Student: The target is the methicillin resistance regulatory protein MecI, with this sequence: MRLSNSELNVMEVIWNEKYINERNEIQALEVAKVLEKELGWKRNTTYTVLKKLIDKGAIERYYPNYTIKPLVSKEEIAITETERLIDGIFKGSAINYLSTFLSTKKLSSKDIEEIKKMLDKLDKA

The starting minibinder is: NEESESESDETDKEFERFLQYIKIWTRVMVERLMNPTSDDPEVKKYLKKLRRKFKRDMLKIVEGFAQ

Structure prediction before any mutation:
């Protein structure tokens, strides 16, 4: 499943423990309020993207209220998106995209050390 | 409002998302490589090669973007 940046903005609200209830659910109005506050999205924009996410099978809507539950996890989407980009890097097709996108951004030394610590576990075996 | 934040803020959000997803993926891949479902000695030998290759390739990616 491939999600646009706008769709990921919505999903990150739906995945966020700050906004969801004990049943891992959130109302569409609450999603719209968060995205209006954080990104300035009009409510119609949020509802349009929610409909796209329902059509893709990324979220489920409950009746009669517009209550939402995610059908895909952040881990599932992160794995899919990262594997797509990494496959492009090793085949060379995405190197230009990553070079352009990341040319103005650099990984911090803290982020590099965090990733290196994860990778160091591989030496244990 | 779709344009309440600048384009640089959207790019910063996309970069932070990309970084978060790579960290999640790296953690999951390390866990998979360190916890094989098979005790077959040939699978273990192959996994040892995969661990080395994965670490080398990931360090190349991460350190390439640090410069």
């Amino acid at each position: 499943m491939r999600l646009s940046n706008s769709e990921l903005n919505v999903m990150e609200v739906i995945w966020n423990e700050k906004y969801i209830n004990e049943r891992n659910e959130i109302q569409a109005l609450e999603v719209a309020k968060v995205l209006e506050k954080e990104l300035g999205w009009k409510r119609n924009t949020t509802y349009t993207v929610l409909k796209k996410l329902i059509d893709k099978g990324a979220i489920e809507r409950y009746y009669p209220n517009y209550t939402i539950k995610p059908l895909v996890s952040k881990e599932e989407i992160a794995i899919t998106e990262t594997e797509r980009l990494i496959d492009g890097i090793f085949k060379g097709s995405a190197i230009n995209y990553l070079s352009t996108f990341l040319s103005t951004k650099k990984l911090s030394s803290k982020d590099i050390e965090e990733i290196k610590k994860m990778l160091d576990k591989l030496d244990k075996a | 409002n779709e344009e309440s934040e600048s384009e640089s803020d959207e790019t910063d959000k996309e970069f932070e998302r990309f970084l978060q997803y790579i960290k999640i993926w790296t953690r999951v891949m390390v866990e998979r490589l360190m916890n094989p479902t098979s005790d077959d000695p040939e699978v273990k030998k192959y996994l040892k090669k995969l661990r080395r290759k994965f670490k080398r390739d990931m360090l190349k990616i991460v350190e390439g973007f640090a410069q």

Tutor: The structures here are models, so every effect on binding is a prediction, not a measurement.

Student: What does W25Y do? The binder's Trp25 rests against the target's Ile79, Thr82, Glu83 and Ile86.

Tutor: It is expected to help, and this mutant becomes the parent. Tyr25 keeps the same neighbors, while the binder's Met58 now reaches Ile86. The smaller ring may fit this helical surface more comfortably.

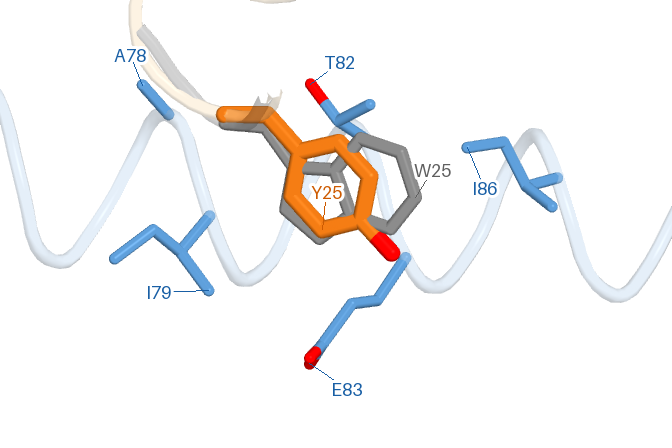
W25Y beside the target's Ile79, Thr82, Glu83 and Ile86, with the old side chain gray, the new one orange and target residues blue. Throughout, dashed lines are the polar contacts of just the one model drawn; the text follows the consensus of the predictions, so the two can differ.

Student: What about E14N with K23R? Glu14 hydrogen-bonds to the target's Asn5, and Lys23 lies along its Ile115 and Met118, forming salt bridges with Asp111 and Glu114.

Tutor: Predicted binding is reduced, so the parent stays. Asn14 loses the hydrogen bond, and Arg23 keeps the salt bridges but not the packing. Either replacement could be responsible.

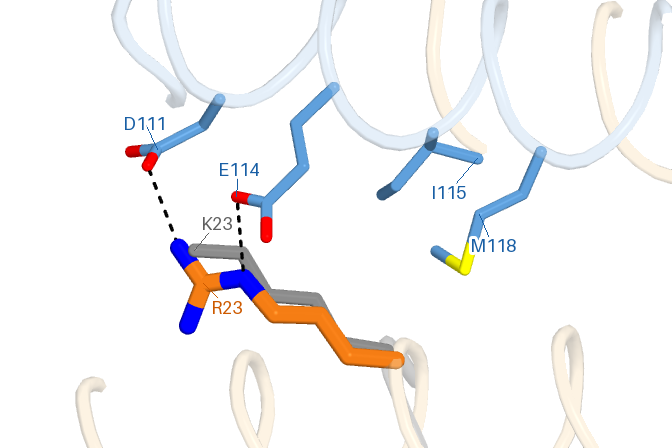
K23R near the target's Asp111, Glu114, Ile115 and Met118.

Student: And S4G? Ser4, in the binder's first helix, has no lasting contact with MecI.

Tutor: Predicted binding is essentially unchanged, and Ser4 is kept. Glycine makes no lasting contact either, as expected away from the interface.

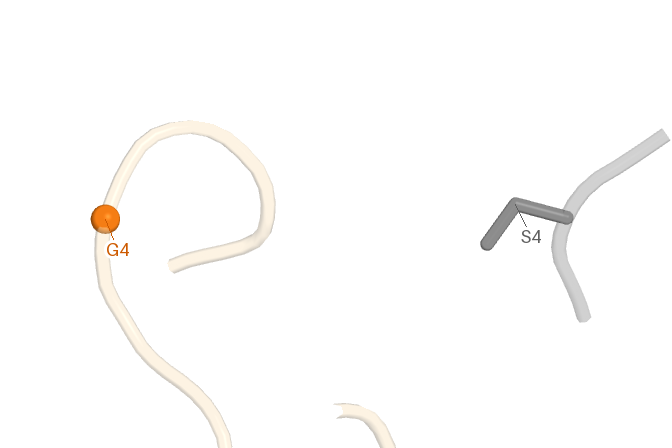
S4G, with the old binder overlaid on the new pose and no target residue close enough to draw.

Student: How does Y25T fare, replacing the ring that covers the target's Ile79, Thr82, Glu83 and Ile86?

Tutor: It ranks lower. Thr25 hydrogen-bonds to the target's Thr82 and Ala78 backbone, but no longer reaches Glu83 or Ile86. Those bonds apparently cannot make up for the ring's coverage.

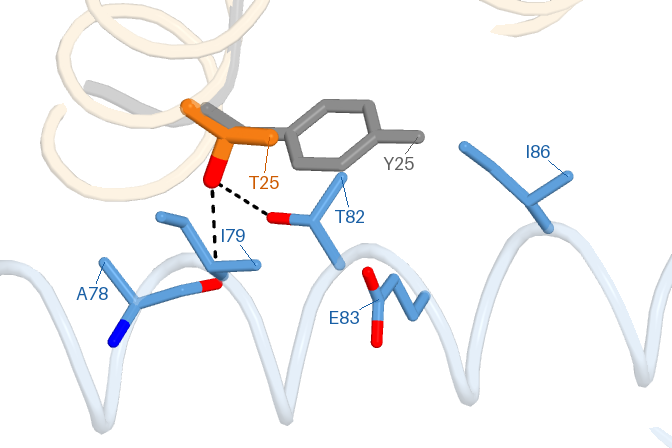
Y25T among the target's Ala78, Ile79, Thr82, Glu83 and Ile86.

Student: What about K23W, at the lysine that pairs with the target's Asp111 and Glu114?

Tutor: It ranks about level with the parent and is not adopted. Trp23 retains only the contact with the target's Met118. The salt bridges seem dispensable, perhaps because burying a large ring compensates.

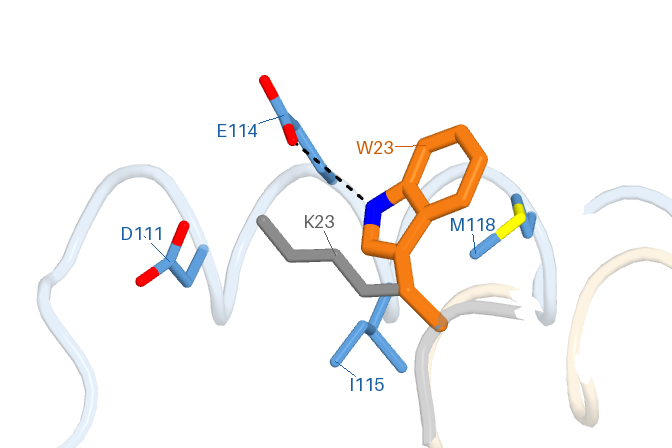
K23W beside the target's Asp111, Glu114, Ile115 and Met118.

Student: Take T26F with Q67D. Thr26 touches the target's Met118 and Leu119, and Gln67, the binder's terminal residue, has a backbone hydrogen bond with its Lys106.

Tutor: The pair is expected to hurt. Phe26 contacts the target's Ile115 instead, and Asp67 only grazes Lys106. The ring may be too bulky for threonine's place, though the lost bond could also matter.

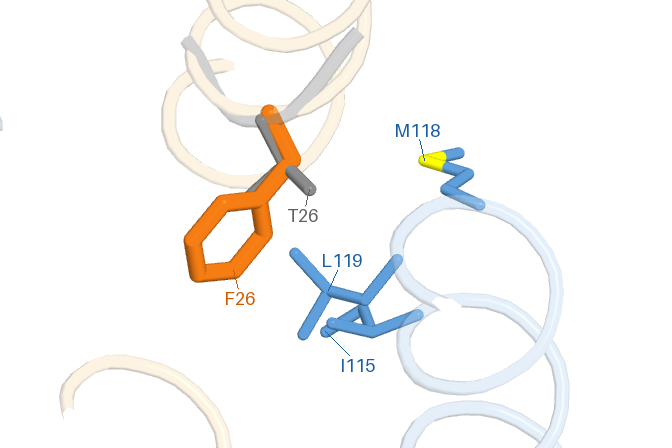
T26F near the target's Ile115, Met118 and Leu119.

Student: And Y25K with A66P? Tyr25 sits on the target's Ile79 to Ile86 patch, and Ala66 against its Ile112.

Tutor: This mutant ranks far lower. The binder shifts, putting Lys25 against the target's Ile89 and Pro66 against Lys106. Lysine probably suits the largely nonpolar patch poorly, and proline may distort the end of the third helix, but their effects cannot be separated.

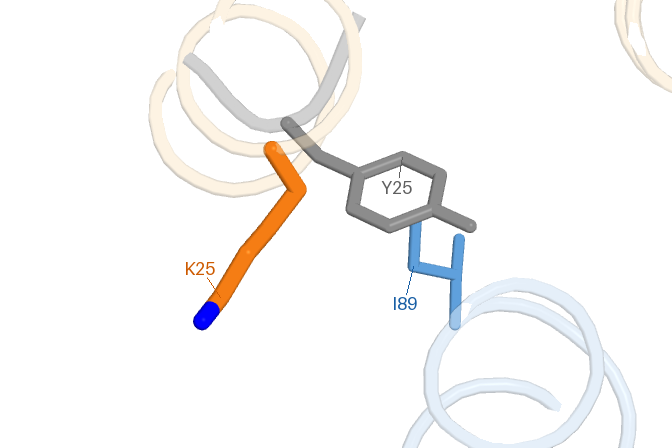
Y25K and the target's Ile89, with the old binder overlaid on the new pose.

Student: What happens with R17Y and K55L? Arg17 hydrogen-bonds to the target's Asn5 and Asn9, touches Leu8 and forms a salt bridge with Glu12. Lys55 lies on the target's Leu119 and pairs with Asp120 and Asp123.

Tutor: Predicted binding is sharply reduced. The binder cannot be placed reliably, so no new contacts can be described. Both replacements remove a positive charge facing acidic residues, a plausible cause.

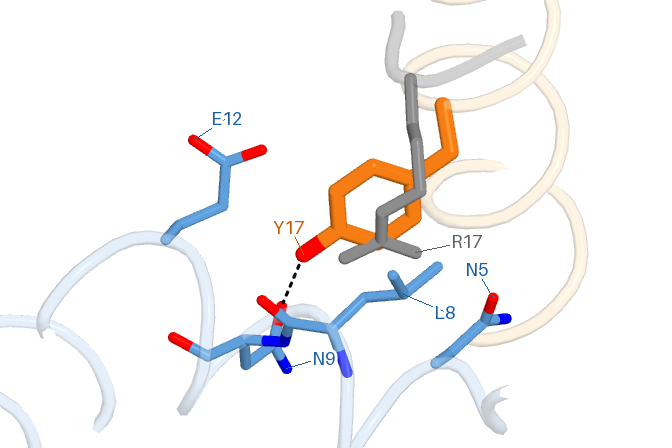
R17Y with the target's Asn5, Leu8, Asn9 and Glu12.

Student: How about Y25V, on that same Ile79 to Ile86 patch of the target?

Tutor: It is computed to be strongly unfavorable, and the pose is uncertain. Being nonpolar is evidently not enough. Valine is short like threonine and lacks its hydroxyl, which may explain the larger drop.

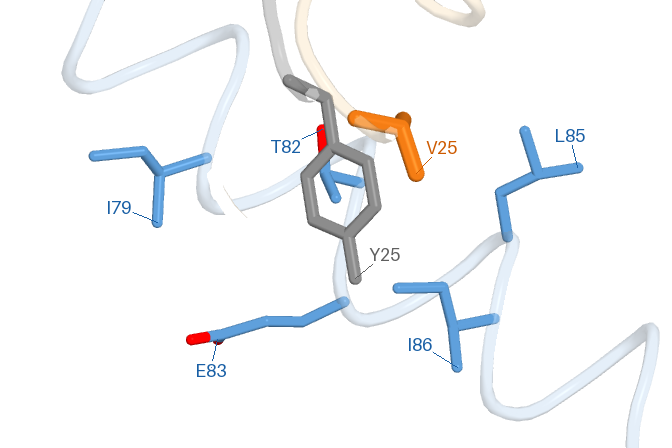
Y25V near the target's Ile79, Thr82, Glu83, Leu85 and Ile86.

Student: What about R32M with K60P? Arg32 just brushes the target's Ile79, and Lys60 its Phe90.

Tutor: The mutant ranks lower. Neither new residue holds a contact with MecI, and such small losses explain little. Proline may disrupt the binder's third helix.

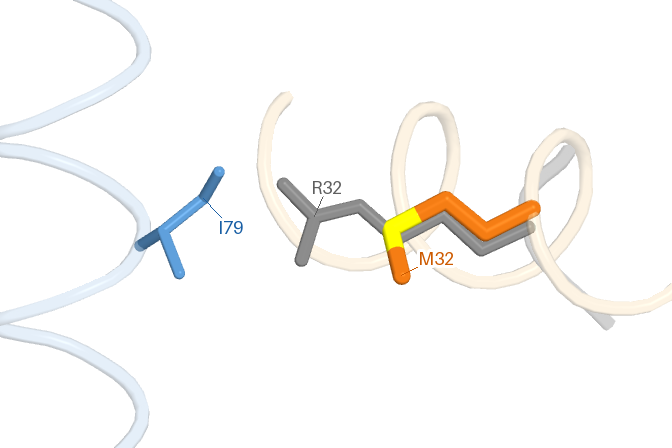
R32M near the target's Ile79.

Student: And Y21N? Tyr21 touches the target's Leu8, Ala78 and Glu81, hydrogen-bonds to Glu12, and has a backbone hydrogen bond with Thr82.

Tutor: Predicted binding is about the same, and the parent keeps tyrosine. Asn21 preserves only the Ala78 contact and the Thr82 bond. The contacts do not explain why losing the ring costs so little.

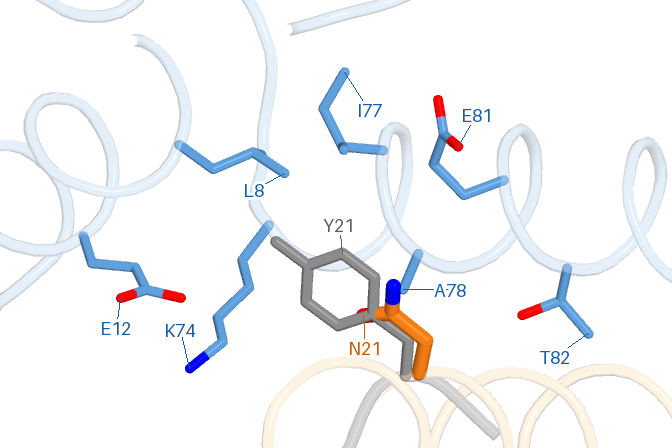
Y21N with the target's Leu8, Glu12, Ala78, Glu81 and Thr82.

Student: What does R17Y do alone, at the arginine that meets the target's Asn5, Leu8, Asn9 and Glu12?

Tutor: It is expected to hurt badly, again leaving no dependable pose. So it suffices for a large drop even with Lys55 intact. A rigid, neutral ring probably cannot reproduce arginine's charge and multiple hydrogen bonds.

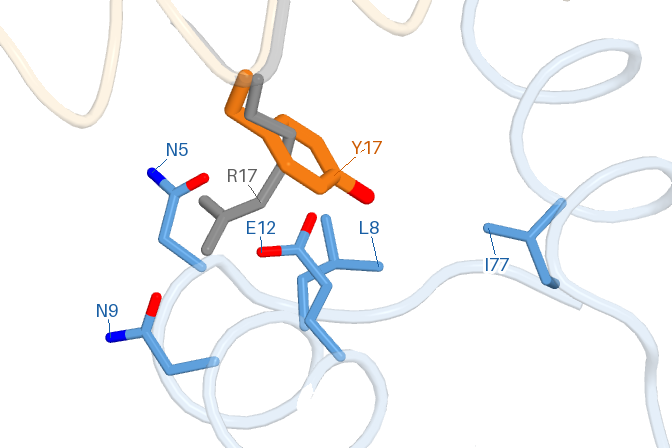
R17Y overlaid on the parent's pose, near the target's Asn5, Leu8, Asn9 and Glu12.

Student: Consider K13R with K55D. Lys13 touches the target's Asn9 and Leu39 and pairs with Glu12, while Lys55 pairs with its Asp120 and Asp123.

Tutor: Together they are computed to be highly unfavorable. Arg13 adds a hydrogen bond to Asn9 and a salt bridge with the target's Glu38, but Asp55 loses both bridges and sits close to Asp123. Repulsion there is the likelier cause, though neither replacement appears alone.

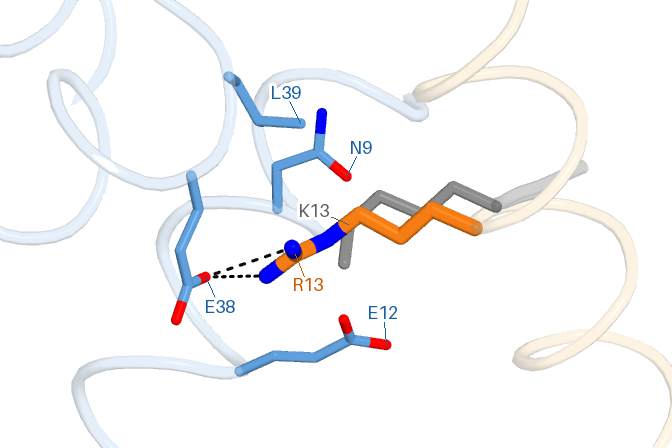
K13R among the target's Asn9, Glu12, Glu38 and Leu39.

Student: And R17K with L19F? Arg17 has its network around the target's Asn5, Asn9 and Glu12, and Leu19 touches its Leu107 and Asp111.

Tutor: Predicted binding is reduced. Phe19 adds a contact with the target's Ile115. Lys17 still bonds to Asn9, but loses Asn5, Leu8 and the Glu12 salt bridge. Charge alone may not substitute for arginine's shape, although Phe19 could share the blame.

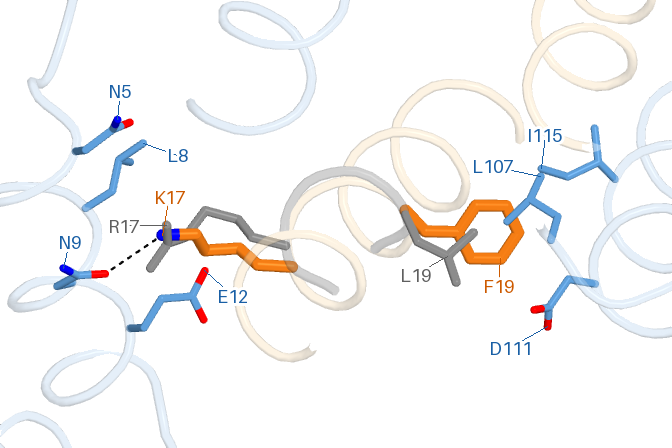
R17K and L19F near the target's Asn5, Asn9, Glu12, Leu107, Asp111 and Ile115.

Student: What about G64I with A66S? Gly64 only skims the target's Leu102, and Ala66 rests on its Ile112.

Tutor: This mutant ranks higher and becomes the parent. Ile64 lightly touches the target's Ile89 and Leu102, and Ser66 grazes Ile112. The binder's Lys60 and Ile61 gain packing against Phe90 and Ile89 respectively, although Arg17 loses its salt bridge. Replacing glycine may steady the third helix, but neither replacement can be credited alone.

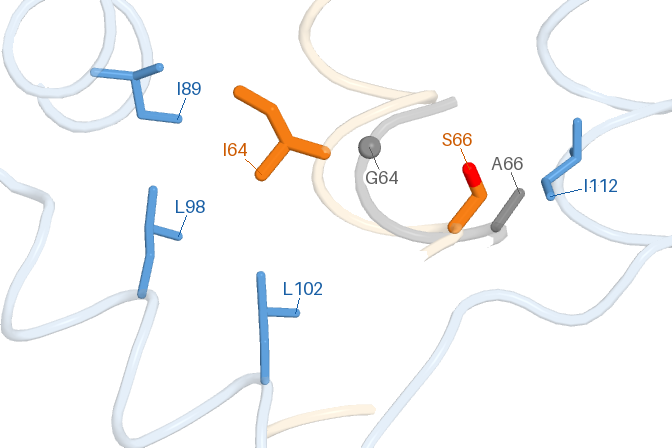
G64I and A66S near the target's Ile89, Leu98, Leu102 and Ile112.

Student: How does K13Y compare? In this parent, Lys13 pairs with the target's Glu38 and touches Leu39.

Tutor: Predicted binding hardly moves, so lysine stays. Tyr13 hydrogen-bonds to Glu38 and lies against the target's Asn9 and Leu39, apparently an even trade.

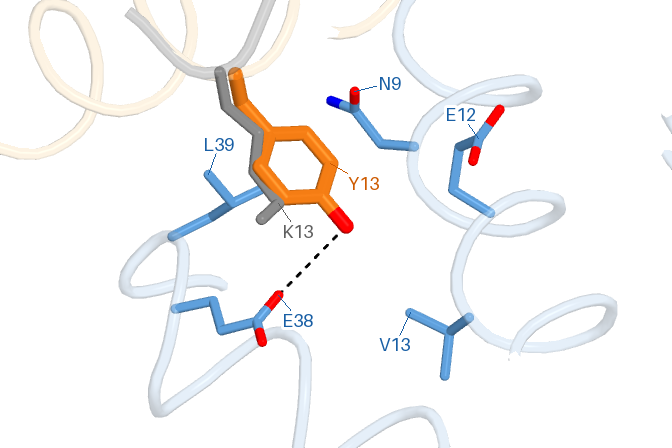
K13Y beside the target's Asn9, Glu38 and Leu39.

Student: And F15Y with R17Q? Phe15 nestles among the target's Phe101, Lys105, Lys106 and Leu107. Arg17 bonds to its Asn9 and Asn5 backbone and touches Leu8 and Glu12.

Tutor: The pair ranks much lower. Tyr15 gains a hydrogen bond to the Lys106 backbone but loses Phe101, and Gln17 makes only faint contacts. Losing arginine's bonds fits the earlier results, though Tyr15 may contribute.

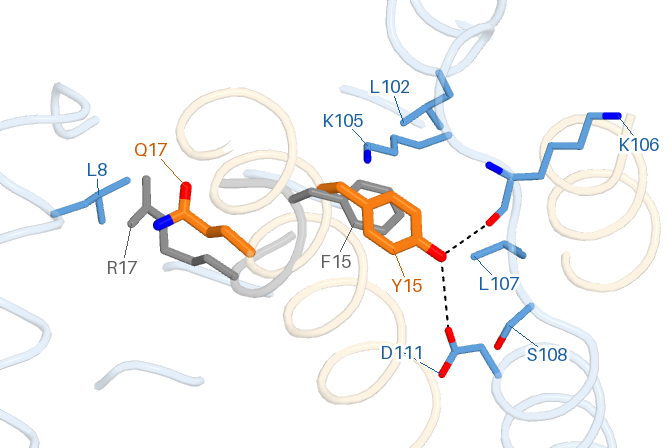
F15Y and R17Q near the target's Leu8, Lys105, Lys106 and Leu107.

Student: Which design is best overall?

Tutor: The one carrying W25Y, G64I and A66S, which ranks far above the start and has a confidently modeled interface: NEESESESDETDKEFERFLQYIKIYTRVMVERLMNPTSDDPEVKKYLKKLRRKFKRDMLKIVEIFSQ

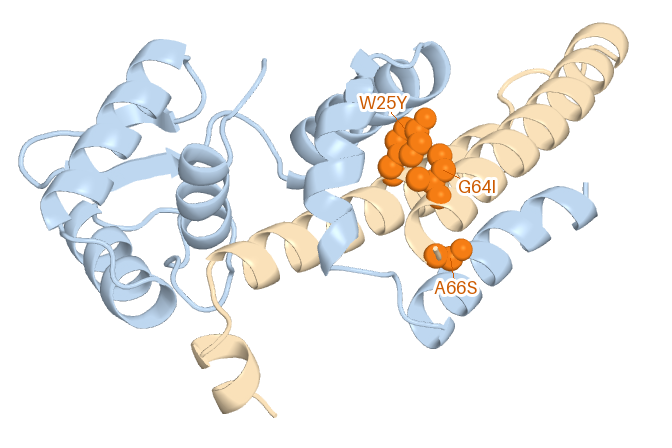
The final complex, with the target pale blue, the binder pale orange and the changed side chains as orange spheres.

Student: What does MecI want from a binder?

Tutor: The predictions favor two intact helices anchored by Arg17 and Tyr25. Position 17 suits arginine, hydrogen-bonded to the target's Asn5 and Asn9 beside Glu12. Position 25 suits an aromatic ring over the target's Ile79 to Ile86 patch, with tyrosine ahead of tryptophan.

Less directly, they support a positive charge at 55, facing the target's Asp120 and Asp123, and Ile64 together with Ser66. The binder's Phe15, Met58, Ile61, Val62 and Phe65 supply nonpolar contacts, though none is varied alone. Positions 4, 13, 21 and 23 each tolerate a substantial change.

The predictions disfavor replacing Arg17 or putting short side chains at 25. On the weaker evidence of paired replacements, they also argue against an acid at 55 and proline in the third helix.